The target is a cellulose-binding domain-containing protein from Actinoplanes sp. KI2: DVFFDDGDVPPTSCRVTYRVNTVAAAGGFGVTMSITNTGSTPIPAWKLRFVFANGQRITDFWGSIVAQDGARVTMTNAPWNAAIGPGQTLSSIGFNAARSGRNKRPAAFSVNTTACRAGKRSDEGS

The starting binder is a nanobody, numbered sequentially along its chain: DVQLVESGGGVVQPGGSLRLSCVASGYTVSDYINGWYRQAPGKEREKVAHIESKDFTYYADSAKGRFTISRDESKNTVYLQMNSLRPEDTAAYYCRAFTPGGFLDYWGQGTLVTVSS

All structures and binding effects here are model predictions, so experiments might show something different.

## Variant 1: E52T

If the binder carries E52T, does its binding get stronger?

Prediction: No, it weakens, and the starting design remains the current lead. In CDR2, E52 lies against target W62 and hydrogen-bonds to the backbone of target G63. Threonine is probably too short to do the same, and the variant has no reliable placement.

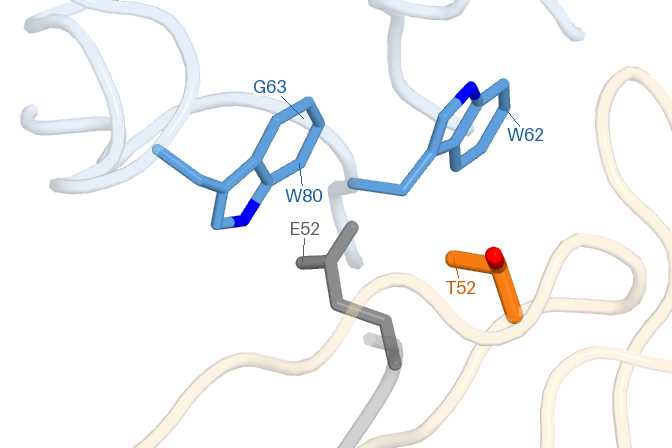
E52T near target W62, G63 and W80, with the old side chain gray, the new one orange and target residues blue. These views use one predicted model apiece and draw its polar contacts as dashes; the text goes by what most predictions agree on, which may be fewer bonds.

## Variant 2: F98Q

Should F98Q be considered a gain-of-binding substitution?

Prediction: No, it loses binding. F98 in CDR3 rests on target D60 and W62. With glutamine the binding mode is uncertain, perhaps because a flexible polar chain is a poorer partner for tryptophan than a ring is.

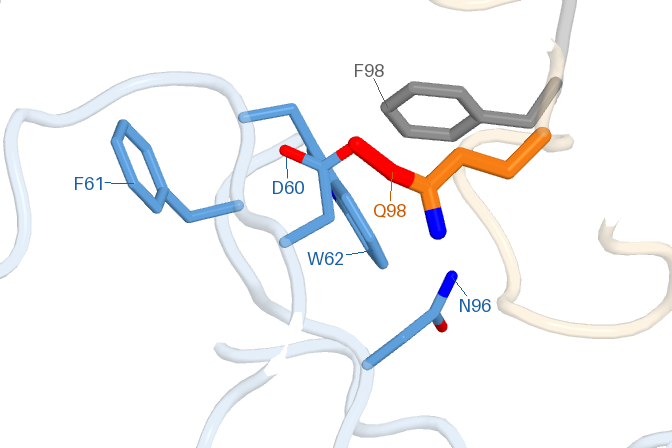
F98Q beside target D60, F61, W62 and N96.

## Variant 3: R96S and P100L

What do R96S and P100L do to the strength of the complex?

Prediction: They weaken it, leaving no clear docking arrangement. In CDR3, R96 forms a salt bridge with target D60, while P100 sits against target W62. Serine cannot supply the positive charge, a plausible cause, but the two effects are not separated.

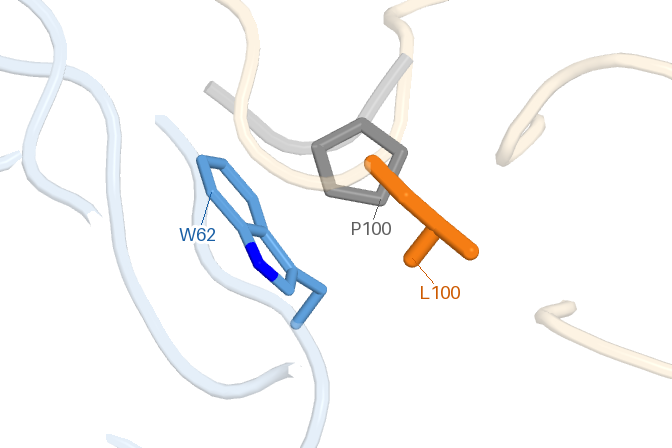
P100L beside target W62.

## Variant 4: F98L

Can F98L be made without worrying about losing binding?

Prediction: No, binding likely drops. Leucine keeps the position hydrophobic, yet the fit against target D60 and W62 becomes uncertain. Since glutamine also does worse, the flat aromatic face of F98 seems to matter.

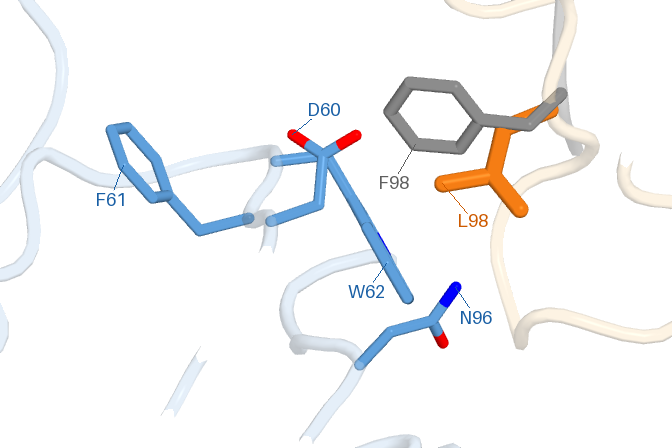
F98L with target D60, F61, W62 and N96.

## Variant 5: F56I, P100L and G102P

Is binding preserved, improved or reduced following F56I, P100L and G102P?

Prediction: Reduced, with no dependable model of the complex. F56 in CDR2 covers target I65, A78, P79 and W80. In CDR3, P100 meets target W62, and G102 grazes target V23 and N96. Losing a ring or moving proline's rigidity along the loop could each be costly.

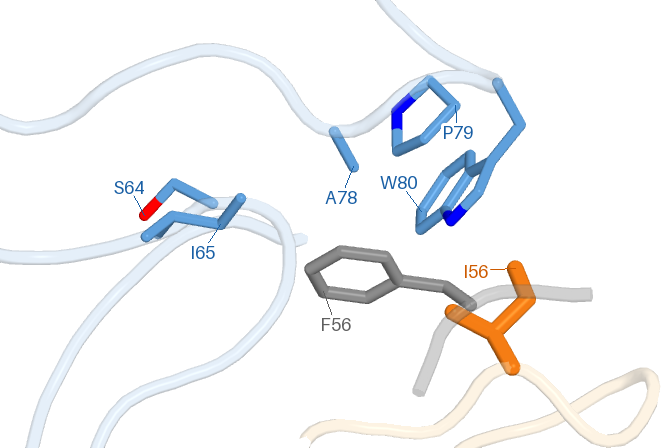
F56I among target S64, I65, A78, P79 and W80.

## Variant 6: H50F, P100V and G101M

What do H50F, P100V and G101M do to the binder's affinity?

Prediction: They lower it, and the binder's position is unresolved. H50 in CDR2 leans on target F61, and P100 on target W62. G101 in CDR3 skims several target residues, including N21, T32 and W62. Methionine may crowd that spot, though any of the three substitutions could be responsible.

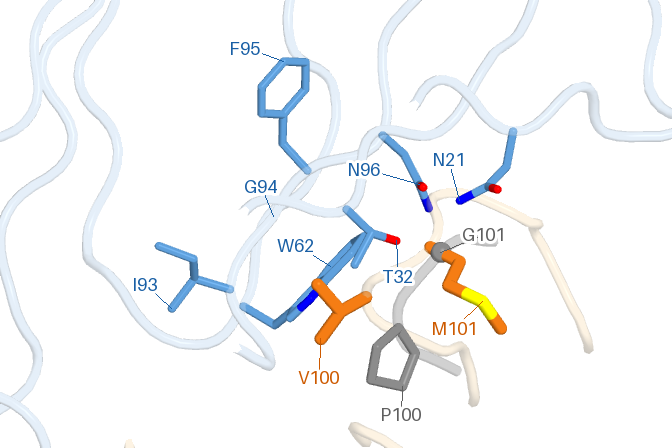
G101M and P100V, laid onto the earlier design's pose, near target N21, T32, W62 and I93 to N96.

## Variant 7: F98G

Would the binder hold the target more tightly with F98G?

Prediction: No, its hold weakens. Glycine removes the side chain that meets target D60 and W62, and no convincing complex emerges. Polar, aliphatic and absent side chains all fall short of phenylalanine here.

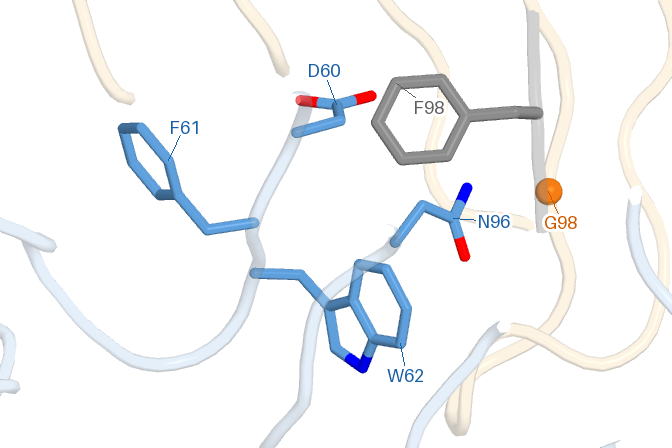
F98G next to target D60, F61, W62 and N96.

## Variant 8: E52D

Does E52D count as a gain-of-binding substitution?

Prediction: No, it loses binding, so the starting design is still the current lead. Aspartate keeps the charge but is one carbon shorter, and the docking becomes doubtful. As with threonine, the likely problem is reaching the backbone of target G63.

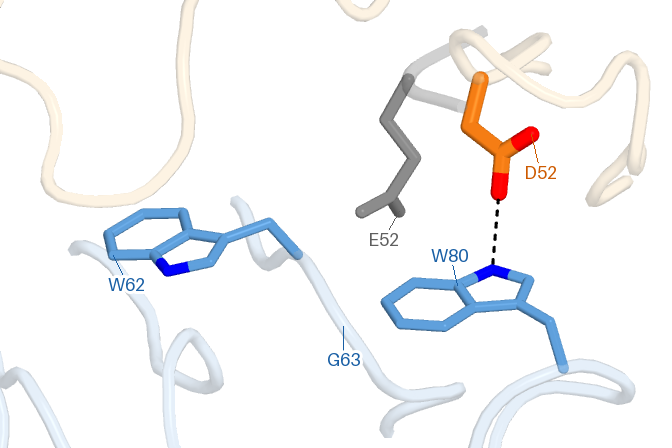
E52D near target W62, G63 and W80.

## Variant 9: F56H and P100L

How do F56H and P100L affect the strength of the complex?

Prediction: They strengthen it, and this variant becomes the current lead. H56 keeps a ring against target W80, although the other contacts of F56 disappear. L100 takes over proline's contact with target W62, and the backbone of binder G101 gains a hydrogen bond to target N21.

Neither substitution can take sole credit. Still, leucine is evidently tolerated at 100, which points to its companion substitutions as the trouble in variants 3 and 5.

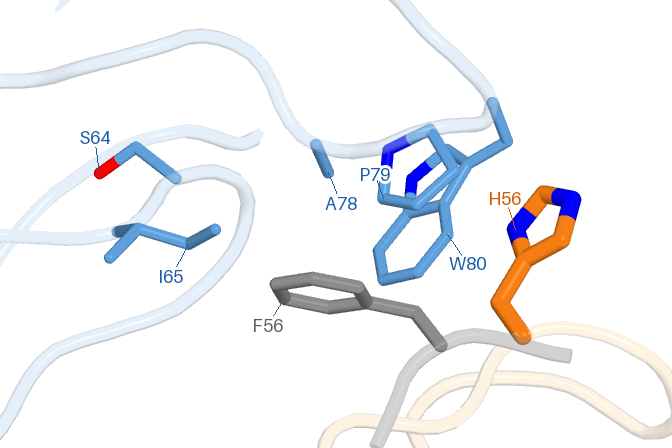
F56H among target S64, I65, A78, P79 and W80.

## Variant 10: H50M

Can H50M be introduced without risk to binding?

Prediction: No, binding likely drops sharply, and the complex has no settled arrangement. In the current lead, H50 only brushes target F61 and W62, so its contacts do not explain so large a loss. Its compact, polar ring may help position neighbouring side chains.

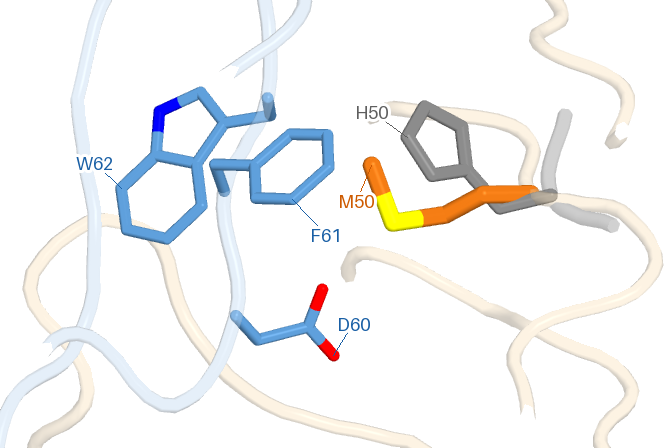
H50M beside target D60, F61 and W62.

## Variant 11: D105E

Does D105E preserve, improve or reduce binding?

Prediction: It improves binding, and E105 joins the current lead. This CDR3 residue keeps its charge and lengthens by one carbon, trading a faint contact with target N96 for an equally faint one with target A25. These contacts offer no clear reason for the gain.

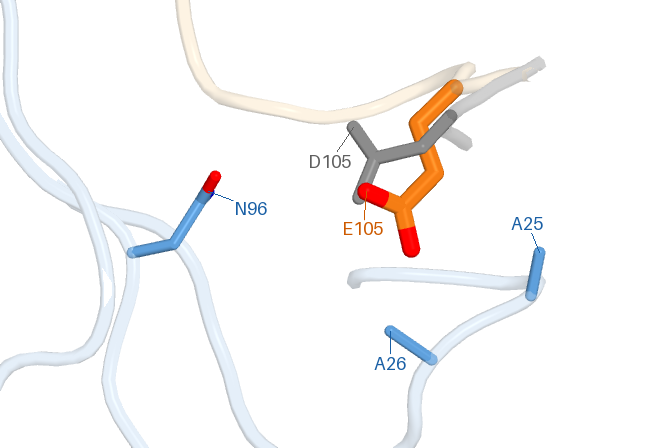
D105E with target A25, A26 and N96.

## Variant 12: H56I and G101I

What happens to affinity with H56I and G101I?

Prediction: It falls steeply, with no trustworthy binding mode. In the current lead, H56 both rests on target W80 and hydrogen-bonds to it, and isoleucine's side chain cannot form that bond. G101 lies close to target N21, T32 and W62, where a branched hydrophobic group may not fit. Either change could explain the loss.

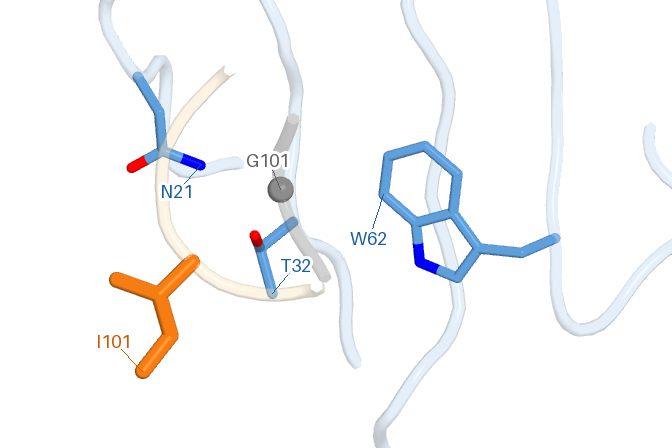
G101I, laid onto the earlier design's pose, near target N21, T32 and W62.

## Variant 13: H56I and L100I

If the binder carries H56I and L100I, does binding get stronger?

Prediction: No, it gets much weaker, and the placement is again uncertain. L100 contacts target W62 and S92, and isoleucine moves its branch closer to the backbone. H56I removes the ring facing target W80. Its presence in three weakened variants makes I56 suspect, though it is never tested alone.

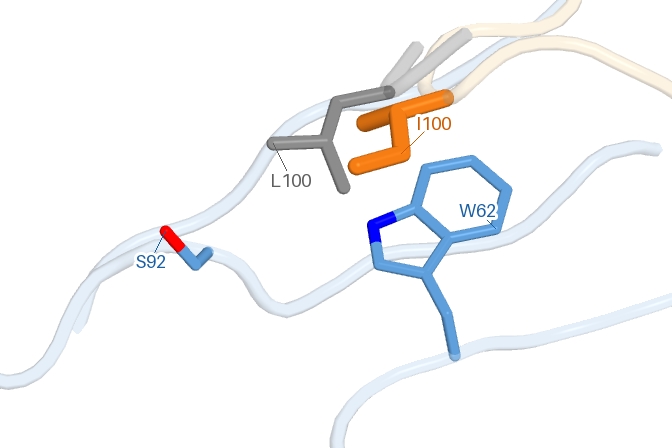
L100I beside target W62 and S92.

## Variant 14: T57L and F103H

Should T57L with F103H be considered a gain-of-binding variant?

Prediction: Yes, it gains binding and becomes the current lead. Position 57 in CDR2 only grazes target W80, before and after. In CDR3, H103 keeps phenylalanine's contact with target N21 and adds a hydrogen bond to the backbone of target T22. A polar ring may suit this polar patch, but its contribution is not isolated.

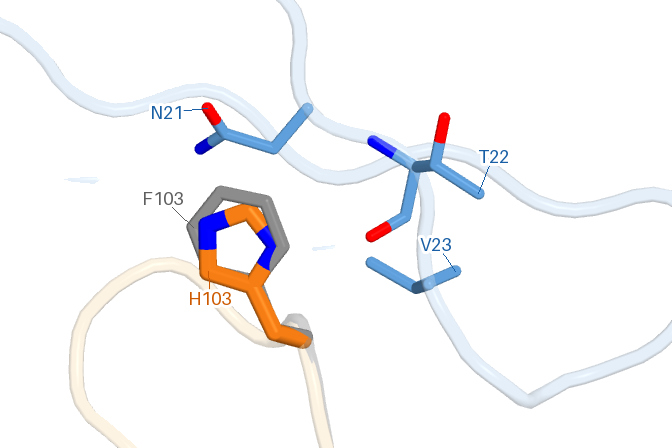
F103H near target N21, T22 and V23.

## Variant 15: L100F, G101N and H103A

What do L100F, G101N and H103A do to the strength of the complex?

Prediction: They strengthen it, and all three enter the current lead. The side-chain contact of L100 with target W62 gives way to a hydrogen bond from the F100 backbone. N101 loses glycine's backbone bond to target N21, while A103 gives up the bond to target T22 and only lightly meets target N21, V23 and A24.

Meanwhile, the backbone of binder G102 gains a hydrogen bond to target N96. CDR3 appears to settle differently, and the gain belongs to the combination.

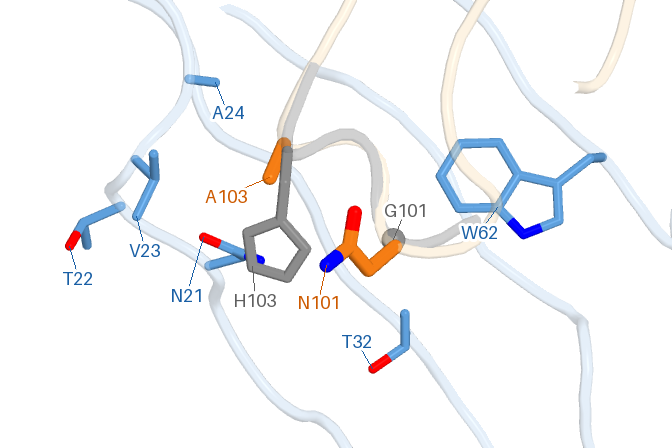
G101N and H103A with target N21 to A24, T32 and W62.

## Variant 16: H56V

Can H56V be made without worrying about losing binding?

Prediction: No, binding likely drops a great deal, and the current lead stands. Valine replaces the ring lying on target W80, and no reliable complex is found. This single substitution supports the inference that W80 favors a flat ring over a branched aliphatic partner.

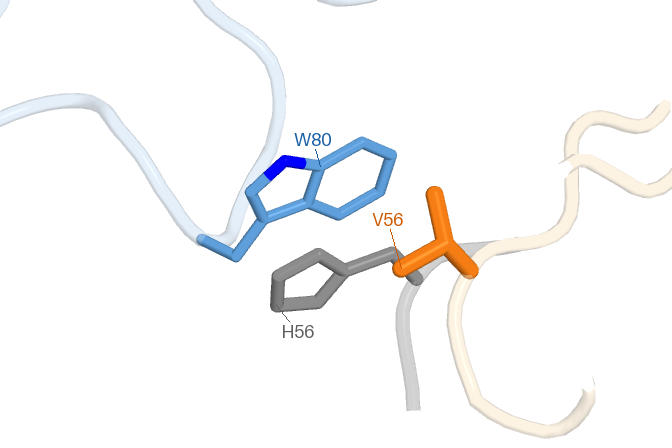
H56V beside target W80.

## What the target favors

The best design overall is variant 15: DVQLVESGGGVVQPGGSLRLSCVASGYTVSDYINGWYRQAPGKEREKVAHIESKDHLYYADSAKGRFTISRDESKNTVYLQMNSLRPEDTAAYYCRAFTFNGALEYWGQGTLVTVSS

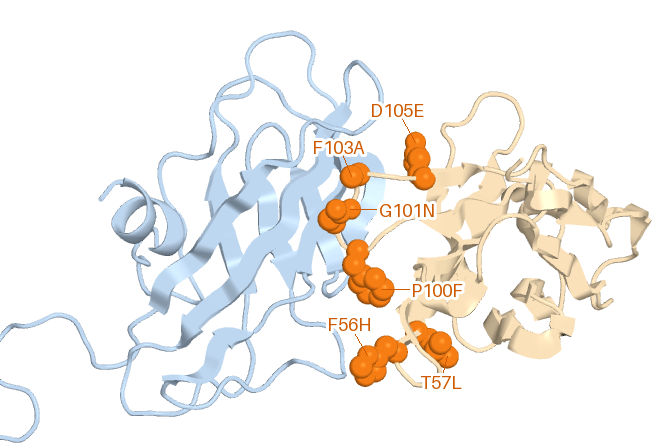
The whole final complex, with the target pale blue, the binder pale orange and side chains that differ from the start shown as orange spheres.

Relative to the start, it carries F56H, T57L, P100F, G101N, F103A and D105E. Its predicted binding is far better, although the modelled interface is only moderately certain.

The predictions favor a binder built around target D60, F61, W62 and W80. Target D60 takes positive charges from binder K47 and R96 and a hydrogen bond from Y37. Binder Y58 covers target F61 and I65, while I33, H50 and the aromatic F98 meet target W62. Binder position 52 favors glutamate, long enough to reach the target G63 backbone, and position 56 favors a ring against target W80.

Positions 100 to 103 accept more variety, and in the best design they hydrogen-bond to target W62 and N96 through their backbone. The predictions argue against shortening E52, removing the ring at 98, or introducing methionine at 50 or valine at 56. With less certainty, since these appear only in combinations, they also disfavor losing the charge at 96, isoleucine at 56, bulky hydrophobic groups at 101 and proline at 102.